# An antibody Fv against the NorC carrier domain

The target is the carrier domain of spectinabilin polyketide synthase system protein NorC, from Streptomyces orinoci.

Target sequence: LPESERERAVLHTVCEQAAVVLNLTSAADLDTGKAFTDLGFVSMTAMELRNRLATATGIRLTPTAAFDHPTPEKLAAHLLSRL

Starting Fv, numbered sequentially along each chain: VH: EVQLVESGGGLVQPGGSLRLSCAASGFTFSDYFMNWVRQAPGKGLEWVGEIKNKLRSYTTHYAESVKGRFTISRDDSKNSLYLQMNSLKTEDTAVYYCARVVWEQANNGLLVPSLDPWGQGTTVTVSS VL: DIVMTQTPLSLSVTPGQPASISCKSSQSLLDEDGRQNLNWVLQKPGQSPQRLIYEASTRASGVPDRFSGSGSGTDFTLKISRVEAEDVGVYYCMQMLDNPTFGQGTKLEIK

Here is the predicted structure of the unmutated complex.
Amino acid sequence: LPESERERAVLHTVCEQAAVVLNLTSAADLDTGKAFTDLGFVSMTAMELRNRLATATGIRLTPTAAFDHPTPEKLAAHLLSRL
Amino acid sequence: EVQLVESGGGLVQPGGSLRLSCAASGFTFSDYFMNWVRQAPGKGLEWVGEIKNKLRSYTTHYAESVKGRFTISRDDSKNSLYLQMNSLKTEDTAVYYCARVVWEQANNGLLVPSLDPWGQGTTVTVSS
Amino acid sequence: DIVMTQTPLSLSVTPGQPASISCKSSQSLLDEDGRQNLNWVLQKPGQSPQRLIYEASTRASGVPDRFSGSGSGTDFTLKISRVEAEDVGVYYCMQMLDNPTFGQGTKLEIK
């Protein structure tokens, strides 16, 4: 995939998985610049997000990945750098 | 309910071809890497190959015993995984399973991959 | 390929008694991040395989606590503290450090 398409695909994946973890019907309303804690994530839901993203990418993520890269945009950038 | 259902098995002569399908439901198929595993009659499990997802460029890997003869593909719009088997040999006789790759946290906090779930299997018999 | 060797290949156990299955790999399954890339899979009679244990010792959801896994590096063990009738089947160890490979399987039967 072209780089710009990969960037959108990774961010889209992060947002879709985040919406699933939060039981939202759509990822479209998530503010991708907002911290996961401000989007409603706690330790358990951040862990679930990490599991889902590791499954979707095959990328090893640290236990604190959603806090070390605290917004959907920053986490997507981290994942993209590892692809 | 997460479910995988294989189909397309049957009787084929040595040198023949057969295409297996695996229909997925209850999860977002396009997010997952998928594997084929087979089991010859009265024998153990043998990994056949893996296909990654679109994000990982649909990259495939195969067991040496099938490399060059088998091709794994997928159609994410149909939630379907495929195994094209060419130049079949009698030793390819087996039940063929599809299985999904998941990464989950272990007791020690580390994320590790495993296969869950497995389909019910479809039987391929290669005989004269 | 990483070769997985199981012992014994067959076990016959009186209900309520323990069972133990050994799995040895031809190379260490410990990766640089500390994962033991060893799984256990159960195939009950007439059924497809099902996940039992991952990361050597973590039980999959719904697996009873009478099942326990242990070991590291190249040597792994699955134990059943008190065998029940529903535990019959073939147990496989499987590594996922590299392209997956399986042990030969251990058939568990009830006496």

All structures and binding effects described here are computed predictions, not measurements.

## CDR-H3, CDR-L1 and the target's arginines

Carrying VH Q105D/G109P and VL R35G, design 1 is predicted to attach far more firmly than the start. In CDR-H3, Pro109 rests against target Pro63 and hydrogen-bonds through its backbone to Arg50, both of which glycine only grazed. VH Asp105 trades contacts with target Met47 and Arg50 for a hydrogen bond to Asn51. In CDR-L1, Gly35 removes a positive charge beside target Arg60, plausibly relieving repulsion. All three mutations carry forward in the incumbent, the best design so far.

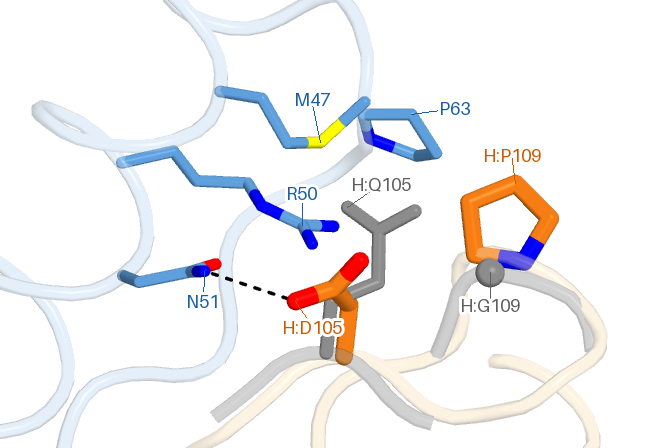
VH Q105D/G109P near target Met47, Arg50, Asn51 and Pro63, with old side chains gray, new ones orange and target residues blue. The close-ups each come from a single predicted structure, whose polar contacts are dashed; some don't hold up in repeat predictions, and the text doesn't count them.

Given VH L111F and VL D31A/D33R in design 2, the model expects greatly diminished binding and cannot place the Fv reliably. The incumbent's VH Leu111 lies against target Arg50, Asn51 and Ala54, while VL Asp31 forms a salt bridge with target Arg60. Added bulk and a more positive CDR-L1 could both be responsible.

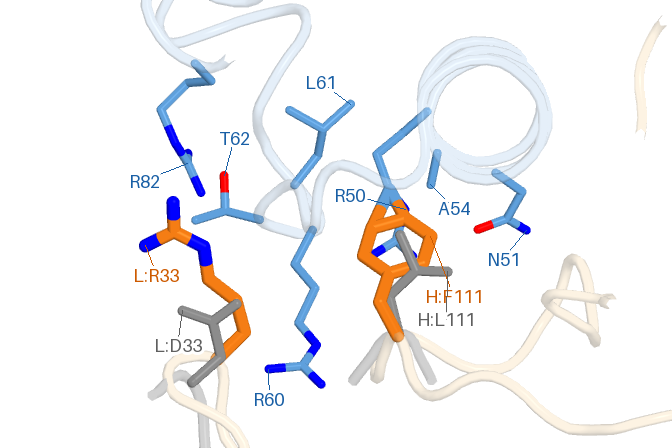
VH L111F and VL D33R near target Arg50, Asn51, Ala54, Arg60 and Arg82.

Design 3, VH V101L/L111A/V112A, brings a predicted affinity gain and becomes the incumbent. VH Ala111 gives up leucine's packing on target Asn51 and Ala54, but its backbone now hydrogen-bonds to target Arg60 and the Leu61 backbone. A smaller side chain may let the main chain approach more closely. VH Leu101 and Ala112 make only glancing contacts, although their contributions cannot be separated out.

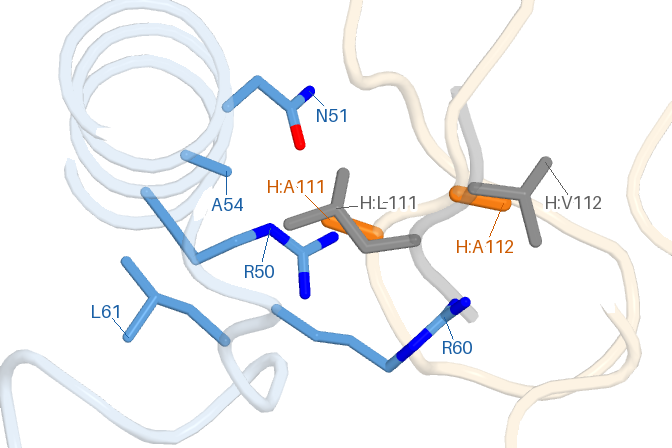
VH L111A/V112A near target Arg50, Asn51, Ala54, Arg60 and Leu61.

## The target's helices and the Arg60 loop

With VH D31Y/Y32L/A112R, design 4 is predicted to hold far less firmly. In CDR-H1, Tyr31 replaces a hydrogen bond to target Gln17 with one to Glu16 and packs more broadly, while VH Leu32 mostly loses tyrosine's contact with target Thr55. VH Arg112 puts positive charge beside target Arg60, which loses its bond to the VH Ala111 backbone. These costs may outweigh the added packing.

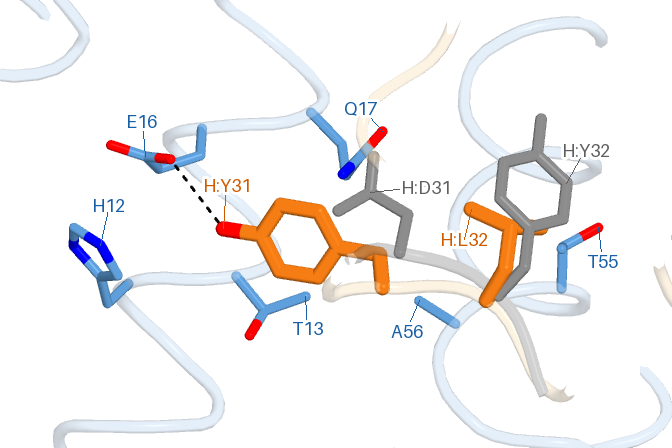
VH D31Y/Y32L near target Thr13, Glu16, Gln17, Thr55 and Ala56.

For design 5, VL G35D, the model expects diminished binding. Where glycine hardly reached target Arg60, aspartate packs against it and forms a salt bridge, but VL Glu55 loses its own bridge to that arginine. A side chain here may disturb Arg60's existing partners even when its charge is complementary.

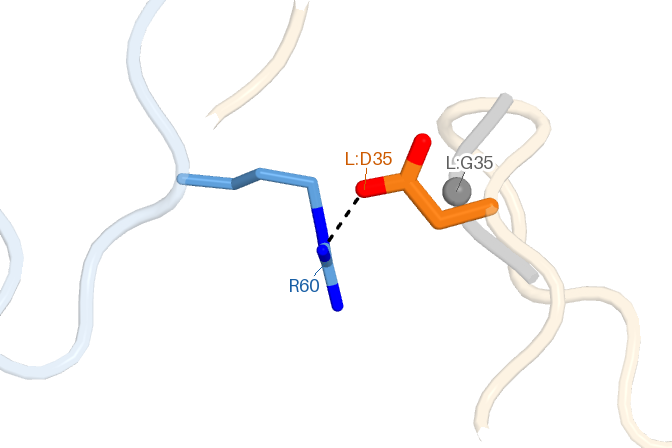
VL G35D beside target Arg60.

Design 6, VH D105Q, yields a predicted gain in affinity, so the starting glutamine returns in the new incumbent. Both residues lie against target Met47. Aspartate also makes a salt bridge with target Arg50 and a hydrogen bond to Asn51, whereas glutamine simply hydrogen-bonds to Arg50. The contacts alone do not explain the preference, though a neutral amide generally costs less to strip of water than a carboxylate.

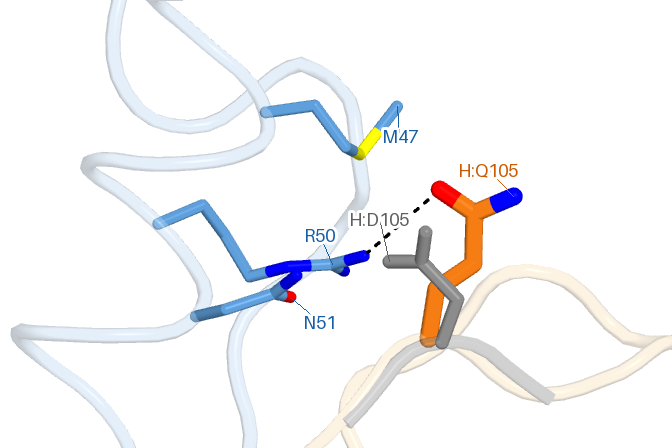
VH D105Q near target Met47, Arg50 and Asn51.

## CDR-H2 and the target backbone

Carrying VH N53F, design 7 is predicted to attach far less firmly, and no dependable complex emerges. VH Asn53 hydrogen-bonds to the backbone of target Ala56, near the end of a helix. Phenylalanine's ring cannot make that bond and is probably too large for the space.

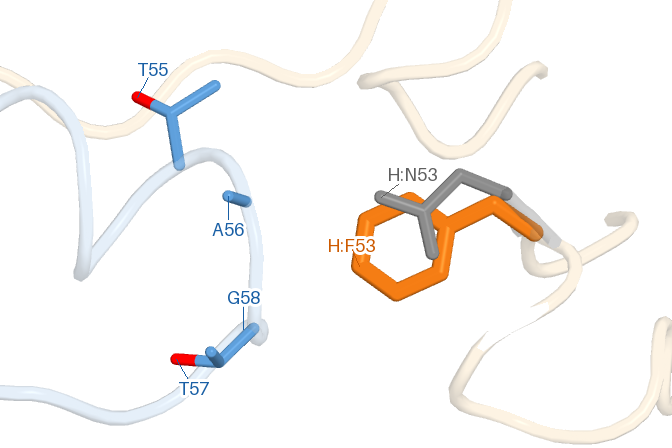
VH N53F near target Thr55, Ala56, Thr57 and Gly58.

Given VH R56T/P113A and VL D31Q in design 8, the model expects weaker binding. VH Thr56 touches target Thr57 but lacks arginine's hydrogen bond to that residue's backbone and its reach to target Leu83. At target Arg60, VL Gln31 offers a hydrogen bond in place of a salt bridge, and VH Ala113 loses a faint contact. The backbone pairing of VH Ala111 with target Leu61 also disappears, so several losses could contribute.

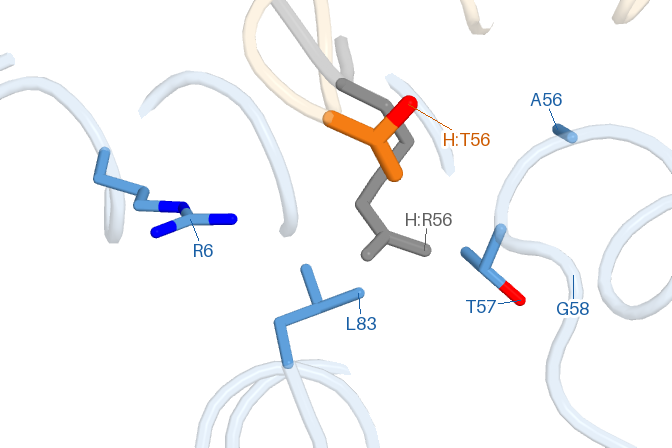
VH R56T near target Ala56, Thr57, Gly58 and Leu83.

## CDR-H3 and the surrounding loops

Design 9, VH W103S/P109Y/A111E, shows a large predicted affinity loss. VH Trp103 spans target Ala54, Thr55, Gly58, Ile59 and Arg60; serine keeps only the Ala54 packing and the backbone bond to Thr55. VH Tyr109 loses contact with target Pro63. VH Glu111 adds a salt bridge to target Arg50, but that apparently cannot make up for changes that include losing a broad aromatic surface.

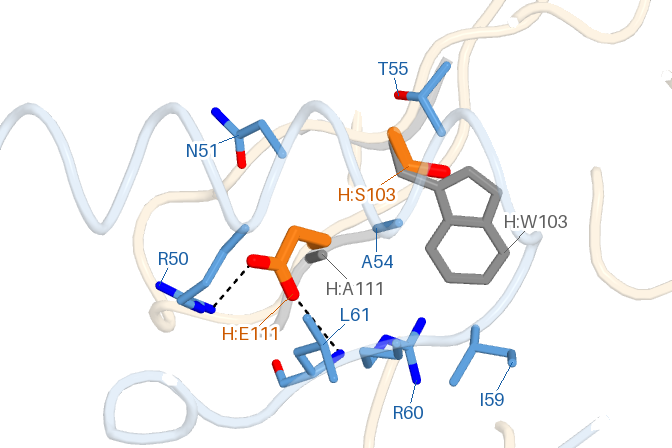
VH W103S/A111E near target Arg50, Ala54, Thr55, Ile59, Arg60 and Leu61.

With VH L55E/P109L and VL G35R, design 10 is predicted to hold far less firmly, and its placement is uncertain. The incumbent's VH Leu55 covers target Ala9, Val10 and Thr13, a largely nonpolar helical patch that should suit glutamate poorly. The design also removes the proline beside target Pro63 and restores a positive charge that originally sat near target Arg60.

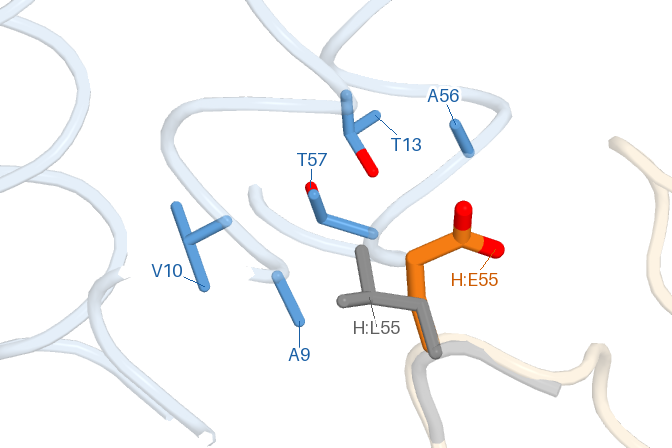
VH L55E, laid onto the earlier design's pose, near target Ala9, Val10 and Thr13.

For design 11, VH D31R/P109K/A112Q, the model expects greatly diminished binding. VH Arg31 lies against target Gln17 and Ala56 without aspartate's hydrogen bond. VH Lys109 keeps the backbone bond to target Arg50 but not the Pro63 contact, and VH Gln112, like alanine, only brushes target Arg60. VH Trp103 and Gln105 also lose some packing, suggesting that CDR-H3 sits less snugly.

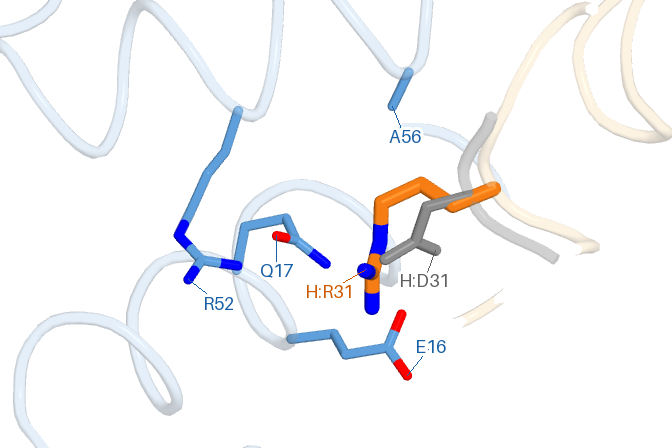
VH D31R near target Glu16, Gln17, Arg52 and Ala56.

Design 12, VH A111L with VL G35Y/E55D, gives a large predicted loss of affinity. VH Leu111 regains target Asn51 but forfeits the backbone bonds to Arg60 and Leu61, mirroring design 3. VL Tyr35 leans on target Arg60, while VL Asp55 in CDR-L2 loses glutamate's salt bridge to it. Being one methylene shorter, aspartate may have the charge without the reach.

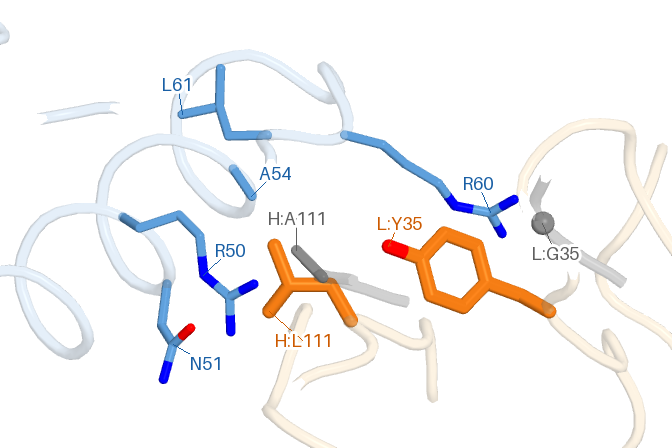
VH A111L and VL G35Y near target Arg50, Asn51, Arg60 and Leu61.

## From target Thr57 to Pro63

Carrying VH P109G, design 13 is predicted to attach about as firmly as the incumbent, which stays in place. Glycine loses the packing on target Pro63 but retains the backbone hydrogen bond to Arg50. The proline ring therefore seems dispensable here, and losing its contact is unlikely by itself to explain designs 9 to 11.

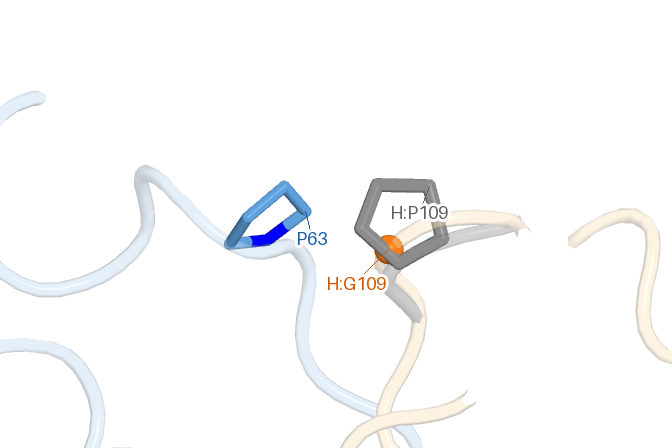
VH P109G beside target Pro63.

Given VH F33A/Q105E/A111Y in design 14, the model expects much weaker binding and finds no convincing arrangement of the complex. VH Ala33 removes the ring that covers target Thr57 and Gly58, and VH Glu105 puts a charge where design 6 favored an amide. VH Tyr111 may also be too bulky for the close backbone approach to target Leu61.

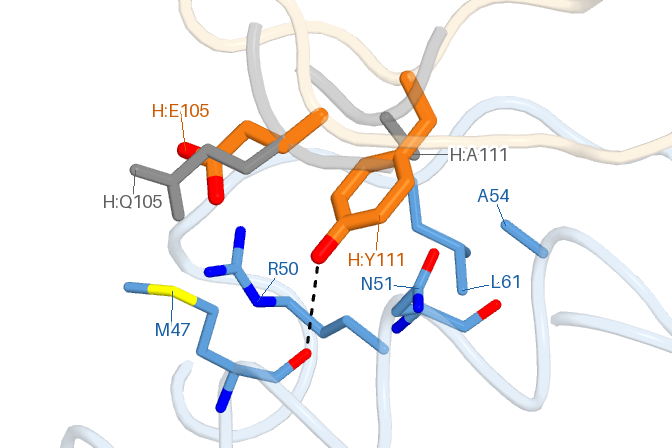
VH Q105E/A111Y near target Met47, Arg50, Asn51, Ala54 and Leu61.

Design 15, VH A112P, produces a large predicted affinity loss. Alanine only grazes target Arg60 and proline makes no lasting contact, so little changes directly. Elsewhere, however, VH Phe33, Trp103 and Ala111 lose packing on target Thr57, Ile59 and Arg50, respectively. Proline restricts backbone angles and lacks an amide hydrogen, so it probably distorts the loop that positions other contacts.

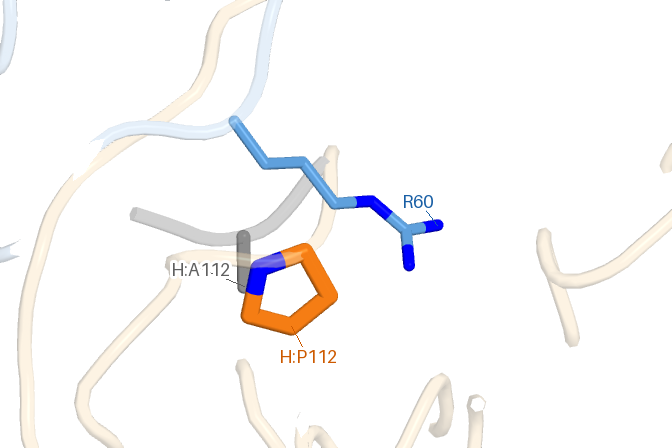
VH A112P beside target Arg60.

With VH Q105I/A112E and VL E55D, design 16 is predicted to hold far less firmly. VH Ile105 touches target Arg50 but loses glutamine's hydrogen bond and its Met47 contact. VH Glu112 gains a salt bridge to target Arg60 as VL Asp55 loses one, and VH Ala111 no longer pairs with the target Leu61 backbone. As in design 5, a new ion pair need not mean a net gain.

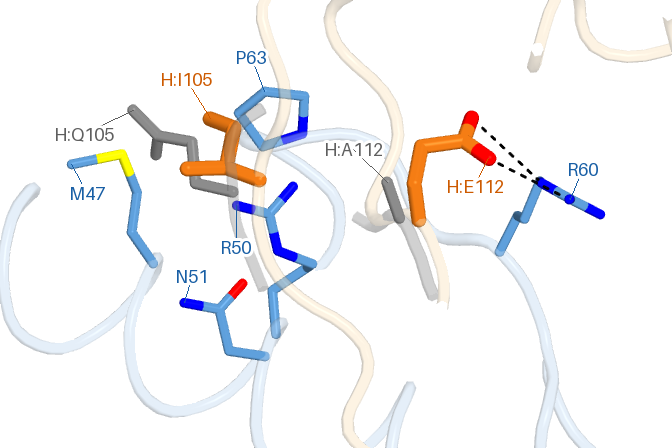
VH Q105I/A112E near target Met47, Arg50, Asn51 and Arg60.

For design 17, VH P109G/L110K with VL M96L, the model expects essentially unaltered binding, and the incumbent is retained. VH Gly109 again keeps its backbone bond to target Arg50. VH Lys110 loses leucine's contact with target Thr62 but still lies along Arg60, perhaps using its hydrocarbon stem while its charge points away. Neither residue at VL position 96 steadily contacts the target.

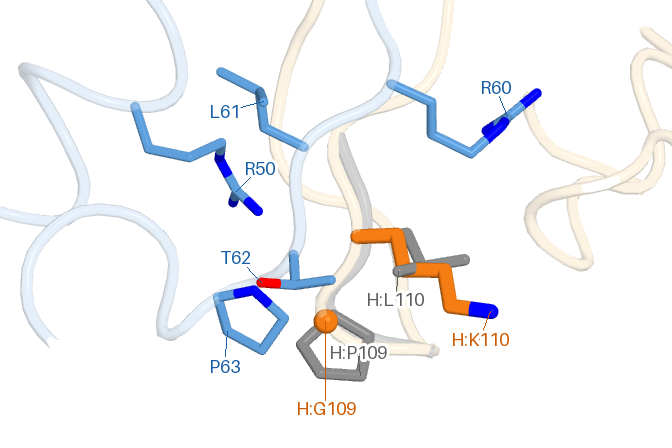
VH P109G/L110K near target Arg50, Arg60, Thr62 and Pro63.

Design 18, VH F33R/N53D/L110N, leads to a large predicted affinity loss, and the Fv shifts on the target. VH Arg33 exchanges aromatic packing for a hydrogen bond to the target Gly58 backbone. VH Asp53 loses the bond to target Ala56, plausibly because its side chain, like phenylalanine's, cannot donate one. VH Asn110 contacts target Arg50 instead of Arg60 and Thr62, while VH Asp31 and Tyr32 let go of target Gln17 and Thr55.

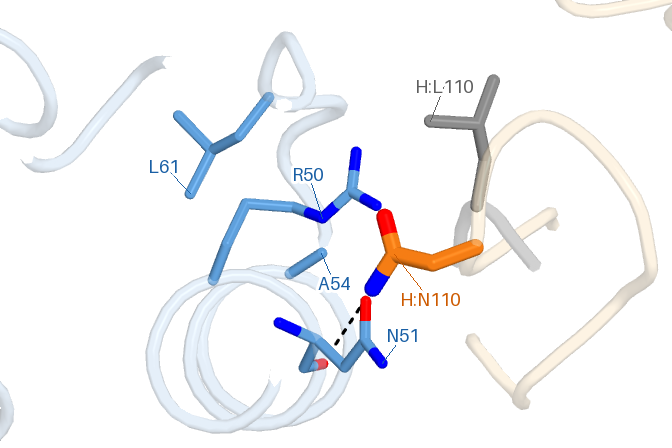
VH L110N, with the old binder laid onto the new pose, near target Arg50, Asn51, Ala54 and Leu61.

## The interface as a whole

The best overall is design 6, predicted to bind far better than the start, with a confidently modelled interface. It carries VH V101L/G109P/L111A/V112A and VL R35G.

Final sequence: VH: EVQLVESGGGLVQPGGSLRLSCAASGFTFSDYFMNWVRQAPGKGLEWVGEIKNKLRSYTTHYAESVKGRFTISRDDSKNSLYLQMNSLKTEDTAVYYCARLVWEQANNPLAAPSLDPWGQGTTVTVSS VL: DIVMTQTPLSLSVTPGQPASISCKSSQSLLDEDGGQNLNWVLQKPGQSPQRLIYEASTRASGVPDRFSGSGSGTDFTLKISRVEAEDVGVYYCMQMLDNPTFGQGTKLEIK

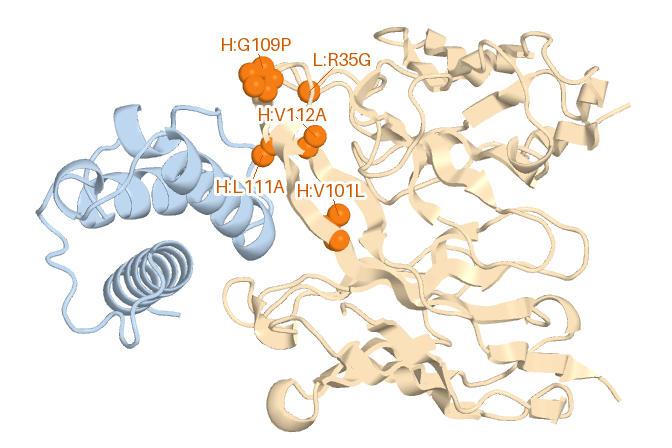
The whole final complex, with the target pale blue, the binder pale orange and side chains that differ from the start as orange spheres.

The predictions favor aromatic VH Tyr32, Phe33 and Trp103 over the target stretch from Ala54 to Arg60, and nonpolar VH Leu55 against target Ala9, Val10 and Thr13. Around this packing, they favor hydrogen bonds from VH Asp31, Asn53, Arg56 and Gln105 to target Gln17, the Ala56 backbone, the Thr57 backbone and Arg50, respectively. Single mutations support the two amides; the other preferences are inferred from combined changes.

In CDR-H3, they favor small residues at VH 111 and 112, which appear to let the backbone meet target Arg60 and Leu61. VH 109 accepts proline or glycine, and VH 110 appears to accept leucine or lysine. Around target Arg60, they favor acidic VL Asp31, Asp33 and Glu55, with glycine leaving room at VL 35.

The predictions argue most directly against phenylalanine at VH 53, proline at VH 112, and aspartate at VH 105 or VL 35. Less directly, they discourage bulk at VH 111, smaller replacements for the aromatics, a shorter acid at VL 55, and arginine facing target Arg60.